The target is an Amphi-Trp domain-containing protein from a SAR202 cluster bacterium.

Target sequence: MNTSDSNEKSKVDSEFQKYSLVGSPFKDQLKELDRLIEKTKSGTNIQIETDQENLIAIAPMKAMQGKLKCSISKSETNNWLLKLKIN

Starting binder sequence: MEKEIEKLFKIIFSALDNKDIDYDEIIKGLTELQKKVKKYPDKVFMIDFLYDFVKKKKESGISEEERESLYFTIEKVEKFLRRDLEEEERKNQ

Computed backbone of the complex, before any changes:
């Protein structure tokens, strides 16, 4: 019995591994961003939720140094989403 | 305090807009800026990153893409710092 027709489409969420840094101090969020940038270089698309606008200000430059694409959007919880993937 | 910081950002932007980028002037400006914002540890960490980046690019040269990204990042730092300083000033009045 095939149940594929009743499944919700999850391809948007399944394309990126999701991480949340919400509530961590900015210093710790910076360290984790650096680690996740290295993980993205290994071929894993990464989505990061953050409550720190300072992280959003600096993340595109850090991603560029790692030769990654970085996009920024608002989350449903009024935080920021960073999406990282290989150029 | 705000006027001195505003002058430092103007110096940094002017040095970055120069055809021959004045890396030493940017580094000097970032160093002085960090001293003035030490009560904002998040801004100190951001300025440290910018300082390290500029030092590296002084050695290797900077691409146009990197220059634009650096300029944009410094603009965001200025914007967010200005809001912090203005809020602090209102609370002290």

All structures and outcomes described here were computed, and none was measured in an experiment.

The first variant, E6->L + F80->I, was predicted to strengthen binding. Position 6, in the binder's first helix, made no lasting contact with the target before or after. In the fourth helix, F80 had rested against target E53 and A57, whereas the smaller isoleucine kept only E53. Elsewhere, binder F45 gained target L30 and binder M46 lost target I58. Neither mutation could be credited separately, and both were carried forward in the new incumbent.

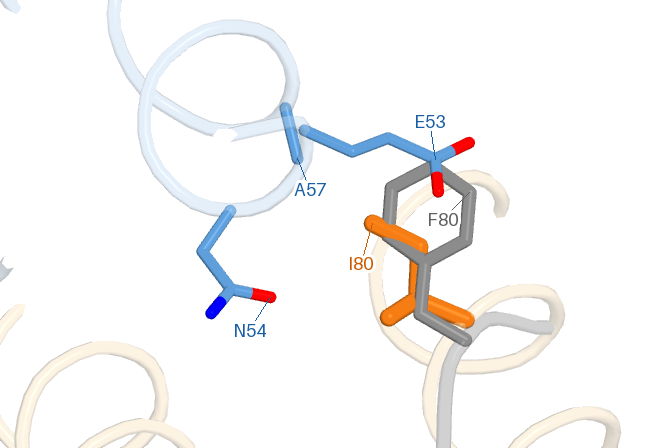
F80->I beside target E53, N54 and A57, with the old side chain gray, the new one orange and the target's residues blue. These views use one predicted model apiece and draw its polar contacts as dashes; some don't hold up in repeat predictions, and the text doesn't count them.

With F45->I + T73->S, predicted affinity stayed about level. In the binder's third helix, I45 kept the phenylalanine's contacts with target F26 and K27 but gave up L30. In the fourth, S73 held on to target M61, lost I58 and formed a hydrogen bond to the backbone of A57. The mutations could have been individually neutral or could have offset each other, and neither was kept.

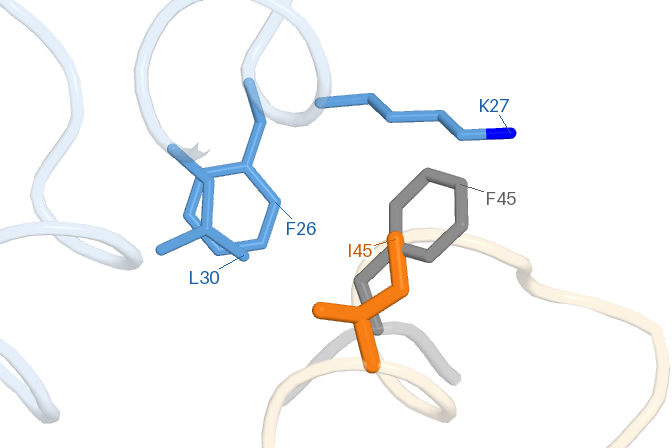
F45->I with target F26, K27 and L30.

The calculation disfavored K43->Q + T73->S. Binder K43 had only grazed target N54, and glutamine formed a hydrogen bond to it. S73 again bonded to the target backbone at A57, but this time lost both I58 and M61. Binder F53 also came away from target M64 and Q65. The new polar contacts may have been poor compensation for lost nonpolar packing, and the incumbent stood.

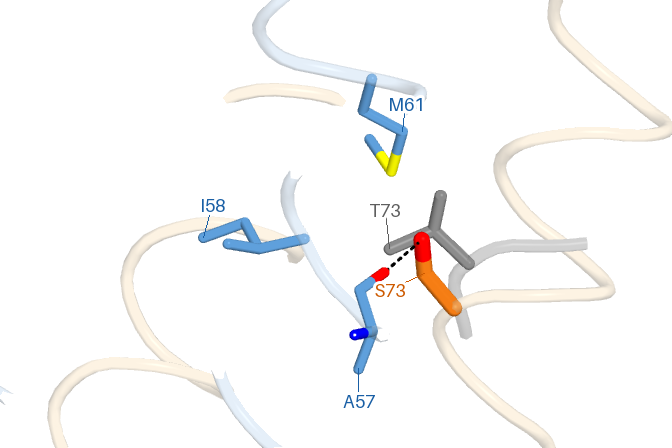
T73->S with target A57, I58 and M61.

T73->S alone was predicted to be harmful and was discarded. Serine retained target M61 and bonded to the A57 backbone, while binder K76 gained a salt bridge to target E53, but the contact with target I58 disappeared. Threonine differs from serine by one methyl group, which probably helped fill the greasy surface around I58 and M61.

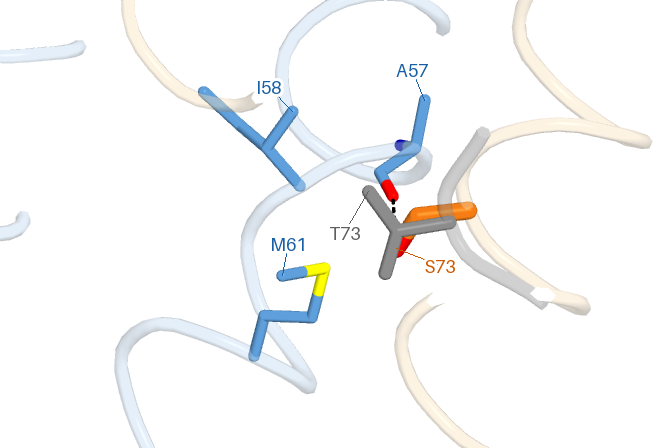
The single mutation T73->S near target A57, I58 and M61.

Predicted affinity increased with F45->I alone, and this variant became the incumbent. Isoleucine packed against target F26 and K27, as the ring had, without reaching L30. The contacts did not explain the gain, although a compact aliphatic group may have fitted better between an aromatic ring and a lysine's hydrocarbon stem. The earlier neutral pairing with T73->S now looked like a benefit canceled by a cost.

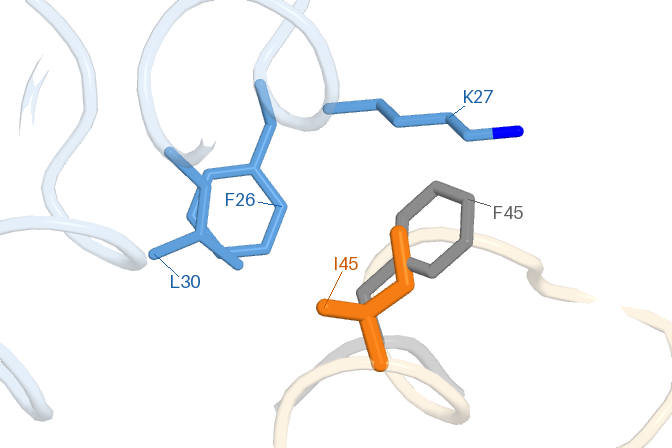
The single mutation F45->I near target F26, K27 and L30.

F49->Y + T73->S was less likely to bind, by the model, and was not adopted. In the binder's third helix, tyrosine preserved the packing of F49 against target I58, M61 and K62 and added a hydrogen bond to Q65. S73 once more traded target I58 for a bond to the A57 backbone. Given its effect alone, serine was the likelier cause.

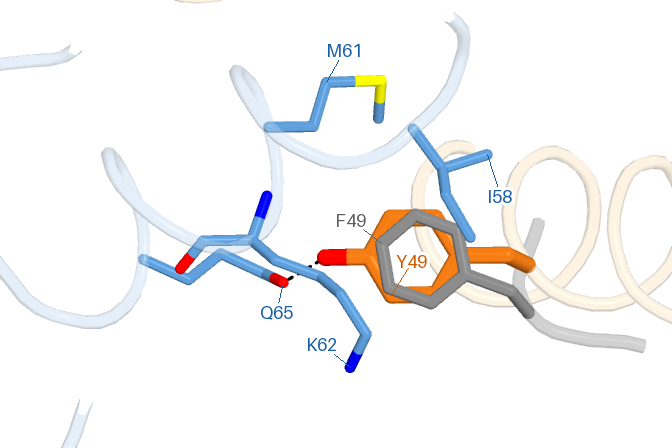
F49->Y with target I58, M61, K62 and Q65.

The reversion I80->F was predicted to weaken binding, so isoleucine stayed. The ring regained target A57 while keeping E53, but binder T73 lost target I58 and bonded to the A57 backbone, much as serine had. The bulkier residue may have shifted how the fourth helix sat on the target. This variant isolated a contribution from I80, leaving that of L6 unresolved.

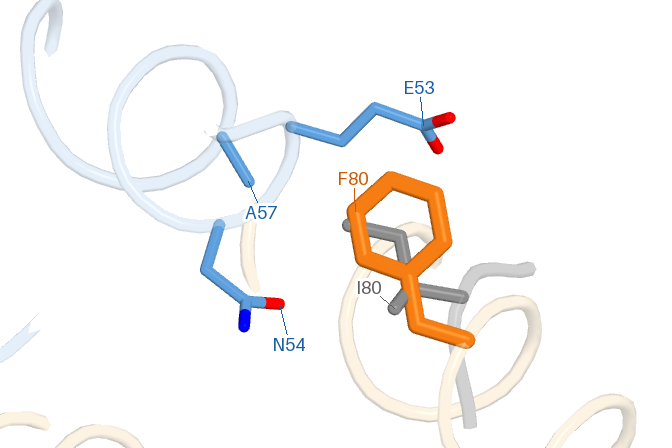
I80->F with target E53, N54 and A57.

M46->L was predicted to be harmless but brought no advantage, and the incumbent was unchanged. Methionine, in the binder's third helix, lay against target F26 and N54, and leucine kept both while adding I58. The site appeared to accept either of these similarly sized hydrophobic residues.

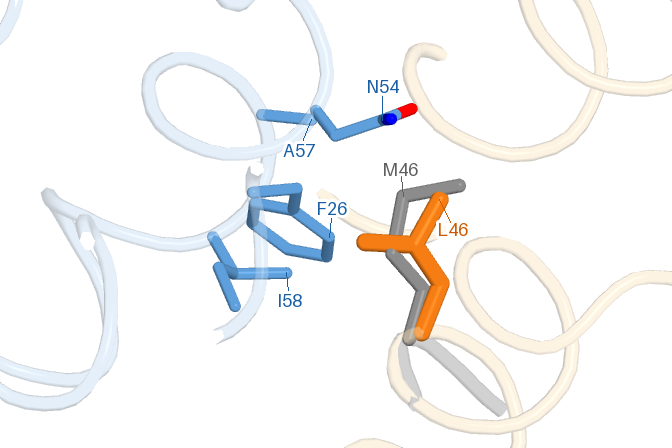
M46->L with target F26, N54, A57 and I58.

On its own, F49->Y left predicted affinity about the same and was not retained. The ring still covered target I58, M61 and K62, and its hydroxyl bonded to Q65. Such a bond can be worth little when both partners could otherwise bond to water. The result supported blaming serine for the earlier decline of F49->Y + T73->S.

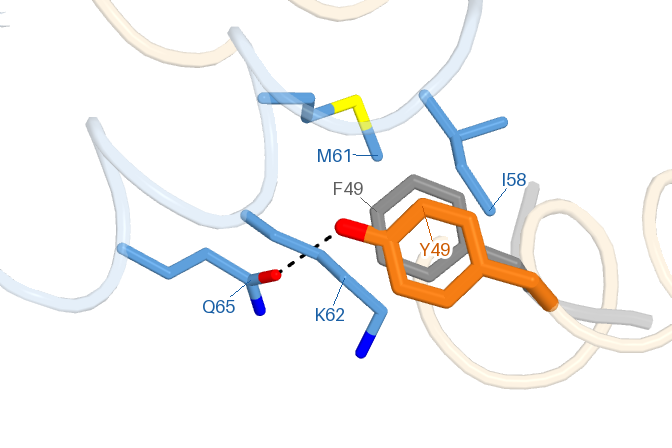
The single mutation F49->Y near target I58, M61, K62 and Q65.

The calculation was indifferent to S69->K. Serine, in the binder's fourth helix, touched only target M64, while the long lysine chain also lay along P60 and M61. The added coverage may have been offset by the cost of restraining a flexible side chain. S69 remained.

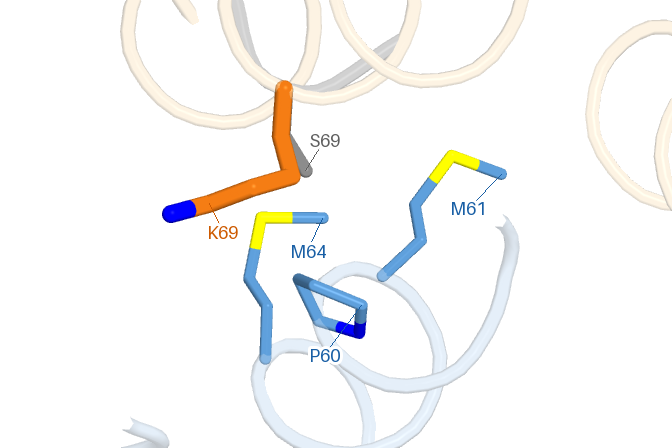
S69->K with target P60, M61 and M64.

Predicted affinity decreased sharply with E66->Y, which was rejected. Glutamate, in the binder's fourth helix, had leaned on target M64. Tyrosine kept that contact, reached target Q65 and bonded to the M64 backbone. However, binder F53 lost target M64, and binder M46 lost target F26. The ring may have competed with F53 for the methionine and disturbed the seating of the third helix.

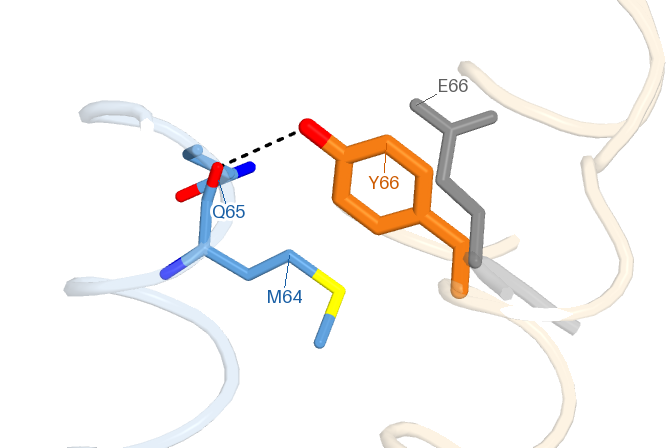
E66->Y with target M64 and Q65.

V77->W was disfavored by the calculation and left behind. Valine, also in the fourth helix, made only glancing contact with target A57 and I58. Tryptophan packed against both and against N54, to which it also formed a hydrogen bond. Meanwhile binder M46 lost target F26 and N54, and binder F53 lost target M64. The large indole probably claimed its space at the expense of established packing.

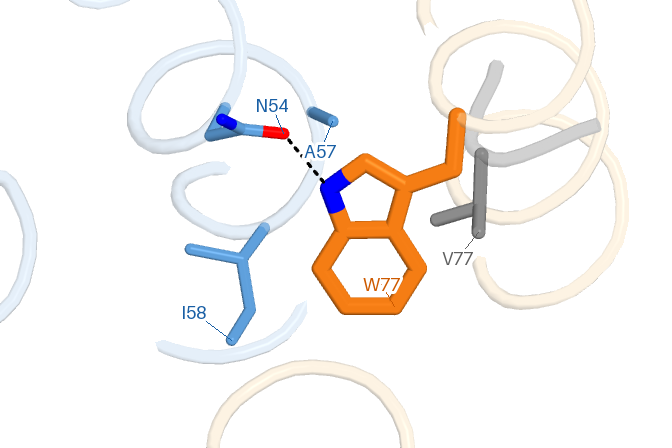
V77->W with target N54, A57 and I58.

L70->V + R83->Y, both in the fourth helix, was predicted to weaken binding. Valine still touched target M61, as leucine had, but tyrosine gave up the arginine's salt bridge to target E53 and found no steady partner. Binder T73 also lost target I58. Removing the charge pair was a plausible cause, though the shorter residue at 70 could have contributed. Neither mutation was carried forward.

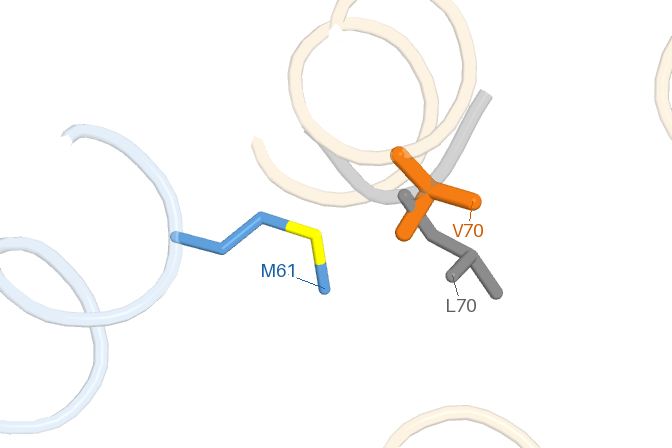
L70->V with target M61.

V77->I made no appreciable difference to predicted binding, and valine stayed. Like valine, isoleucine only brushed target A57 and I58, while binder M46 kept its partners and gained I58. There seemed to be room here for one more carbon, though not for a tryptophan ring.

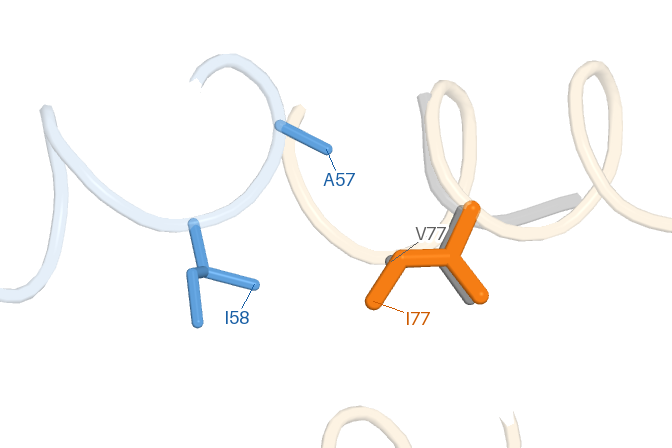
V77->I with target A57 and I58.

The model treated L50->I as neutral, so the incumbent held. Both isomers, in the binder's third helix, sat at the limit of contact with target M61. Binder M46 picked up target I58 and binder F49 picked up target Q65, without evident benefit. With so little direct contact, the branching at position 50 probably mattered little.

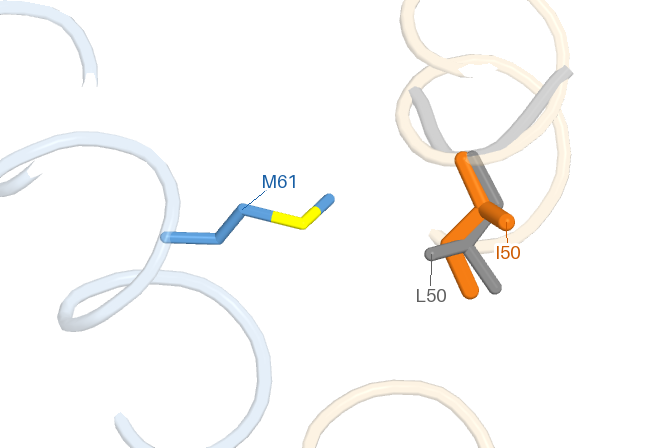
L50->I with target M61.

S63->T was likewise predicted to be harmless and was not taken up. Neither residue, in this binder loop, had a persistent contact with the target. A conservative exchange there had little obvious means of affecting recognition.

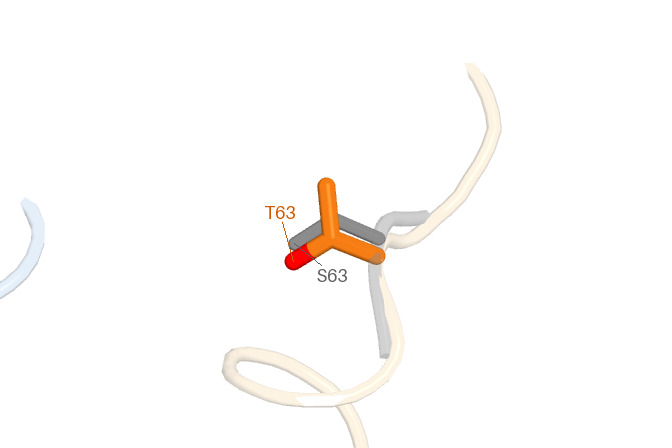
S63->T, with no target residue near enough to be drawn.

With F49->V, the binder was about as likely to bind as the incumbent, by the model. Valine kept target I58 and K62, lost M61 and gained L30, while neighboring binder L50 closed onto M61. That local repacking may have compensated for the missing ring. F49 was retained, but an aromatic residue did not appear essential.

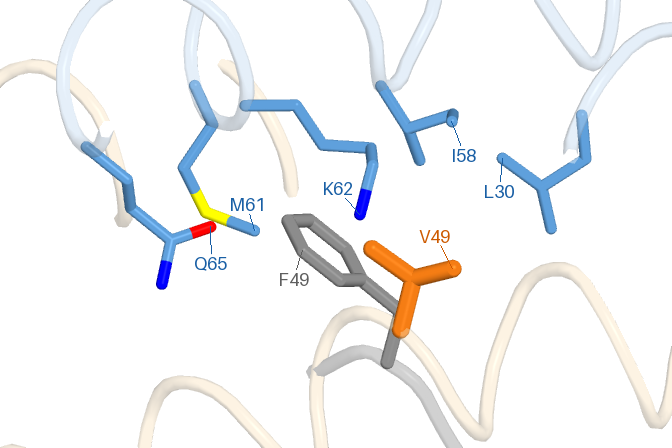
F49->V with target L30, I58, M61, K62 and Q65.

S69->L neither raised nor lowered predicted affinity appreciably and was set aside. Like lysine, leucine extended the serine's contact with target M64 to P60 and M61, although binder E65 lost M64. Since a charged and a hydrophobic replacement fared alike, extra coverage from this position seemed to be worth little.

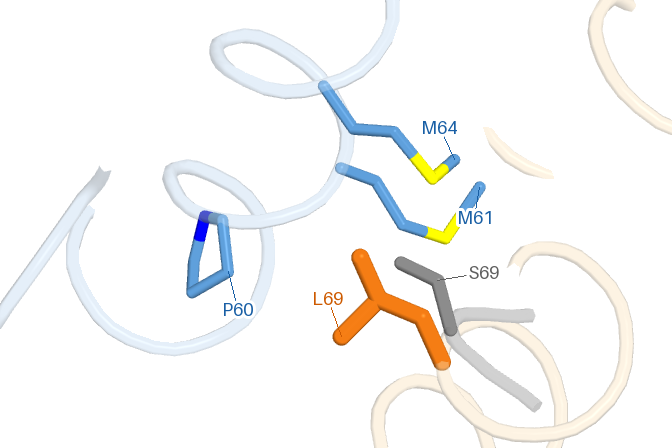
S69->L with target P60, M61 and M64.

F49->Y + S69->K was also neutral in the calculation and did not displace the incumbent. Y49 kept target I58, M61 and K62, added packing against Q65, and formed hydrogen bonds to Q65 and the K62 backbone. K69 again spread from target M64 to P60 and M61. Mutations that were neutral separately remained so together, despite the broader contact.

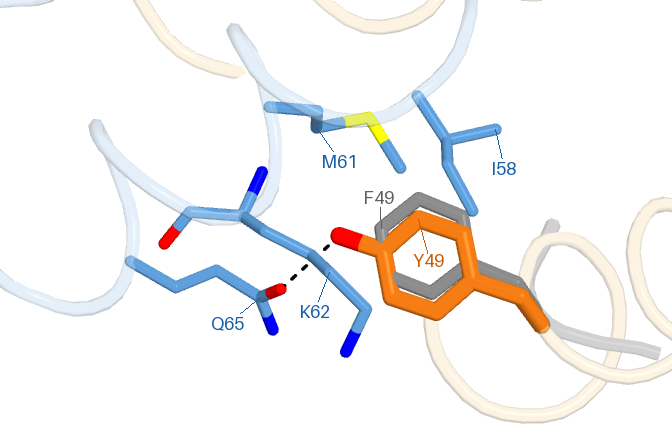
F49->Y, from the variant that also carried S69->K, with target I58, M61, K62 and Q65.

The best design overall carried E6->L + F45->I + F80->I. It was predicted to bind far better than the starting design, and its modelled interface was confident.

Final binder sequence: MEKEILKLFKIIFSALDNKDIDYDEIIKGLTELQKKVKKYPDKVIMIDFLYDFVKKKKESGISEEERESLYFTIEKVEKILRRDLEEEERKNQ

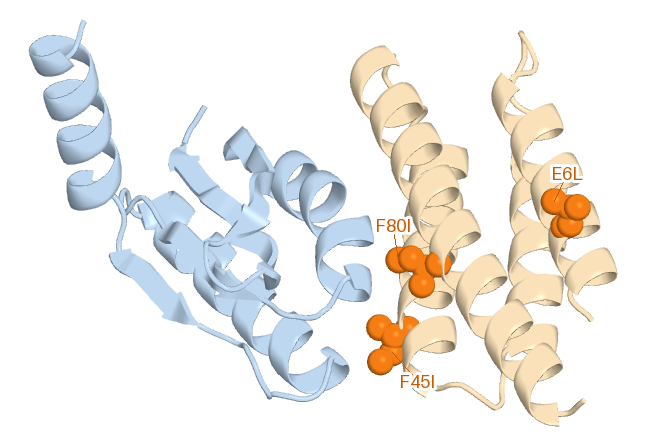
The final complex, with the target pale blue, the binder pale orange and the side chains that differ from the start shown as orange spheres.

For this target, the predictions favored close, largely hydrophobic packing by the binder's third and fourth helices. Around target F26 and K27, they preferred isoleucine to phenylalanine at binder position 45, with D42 and either methionine or leucine at 46 also covering F26. Binder positions 49, 53, 70 and 73 covered the stretch from target I58 to Q65, centered on M61. Position 49 accepted phenylalanine, tyrosine or valine, whereas 73 did better with threonine than with serine. Binder F53 was never varied, but it lost target M64 in several disfavored variants.

Near target E53 and A57, where binder K76 also packed, the predictions favored isoleucine over phenylalanine at 80 and a compact valine or isoleucine at 77. They were consistent with keeping R83 opposite E53, although that salt bridge was never tested alone. Binder positions 50, 63 and 69 tolerated the replacements tried.

The changes to avoid, by the calculation, were serine at 73 and aromatic bulk at 77, 80 and especially 66. New hydrogen bonds and wider contact were not enough to raise predicted affinity, and they often accompanied a decline when existing packing against target F26, I58 or M64 was lost.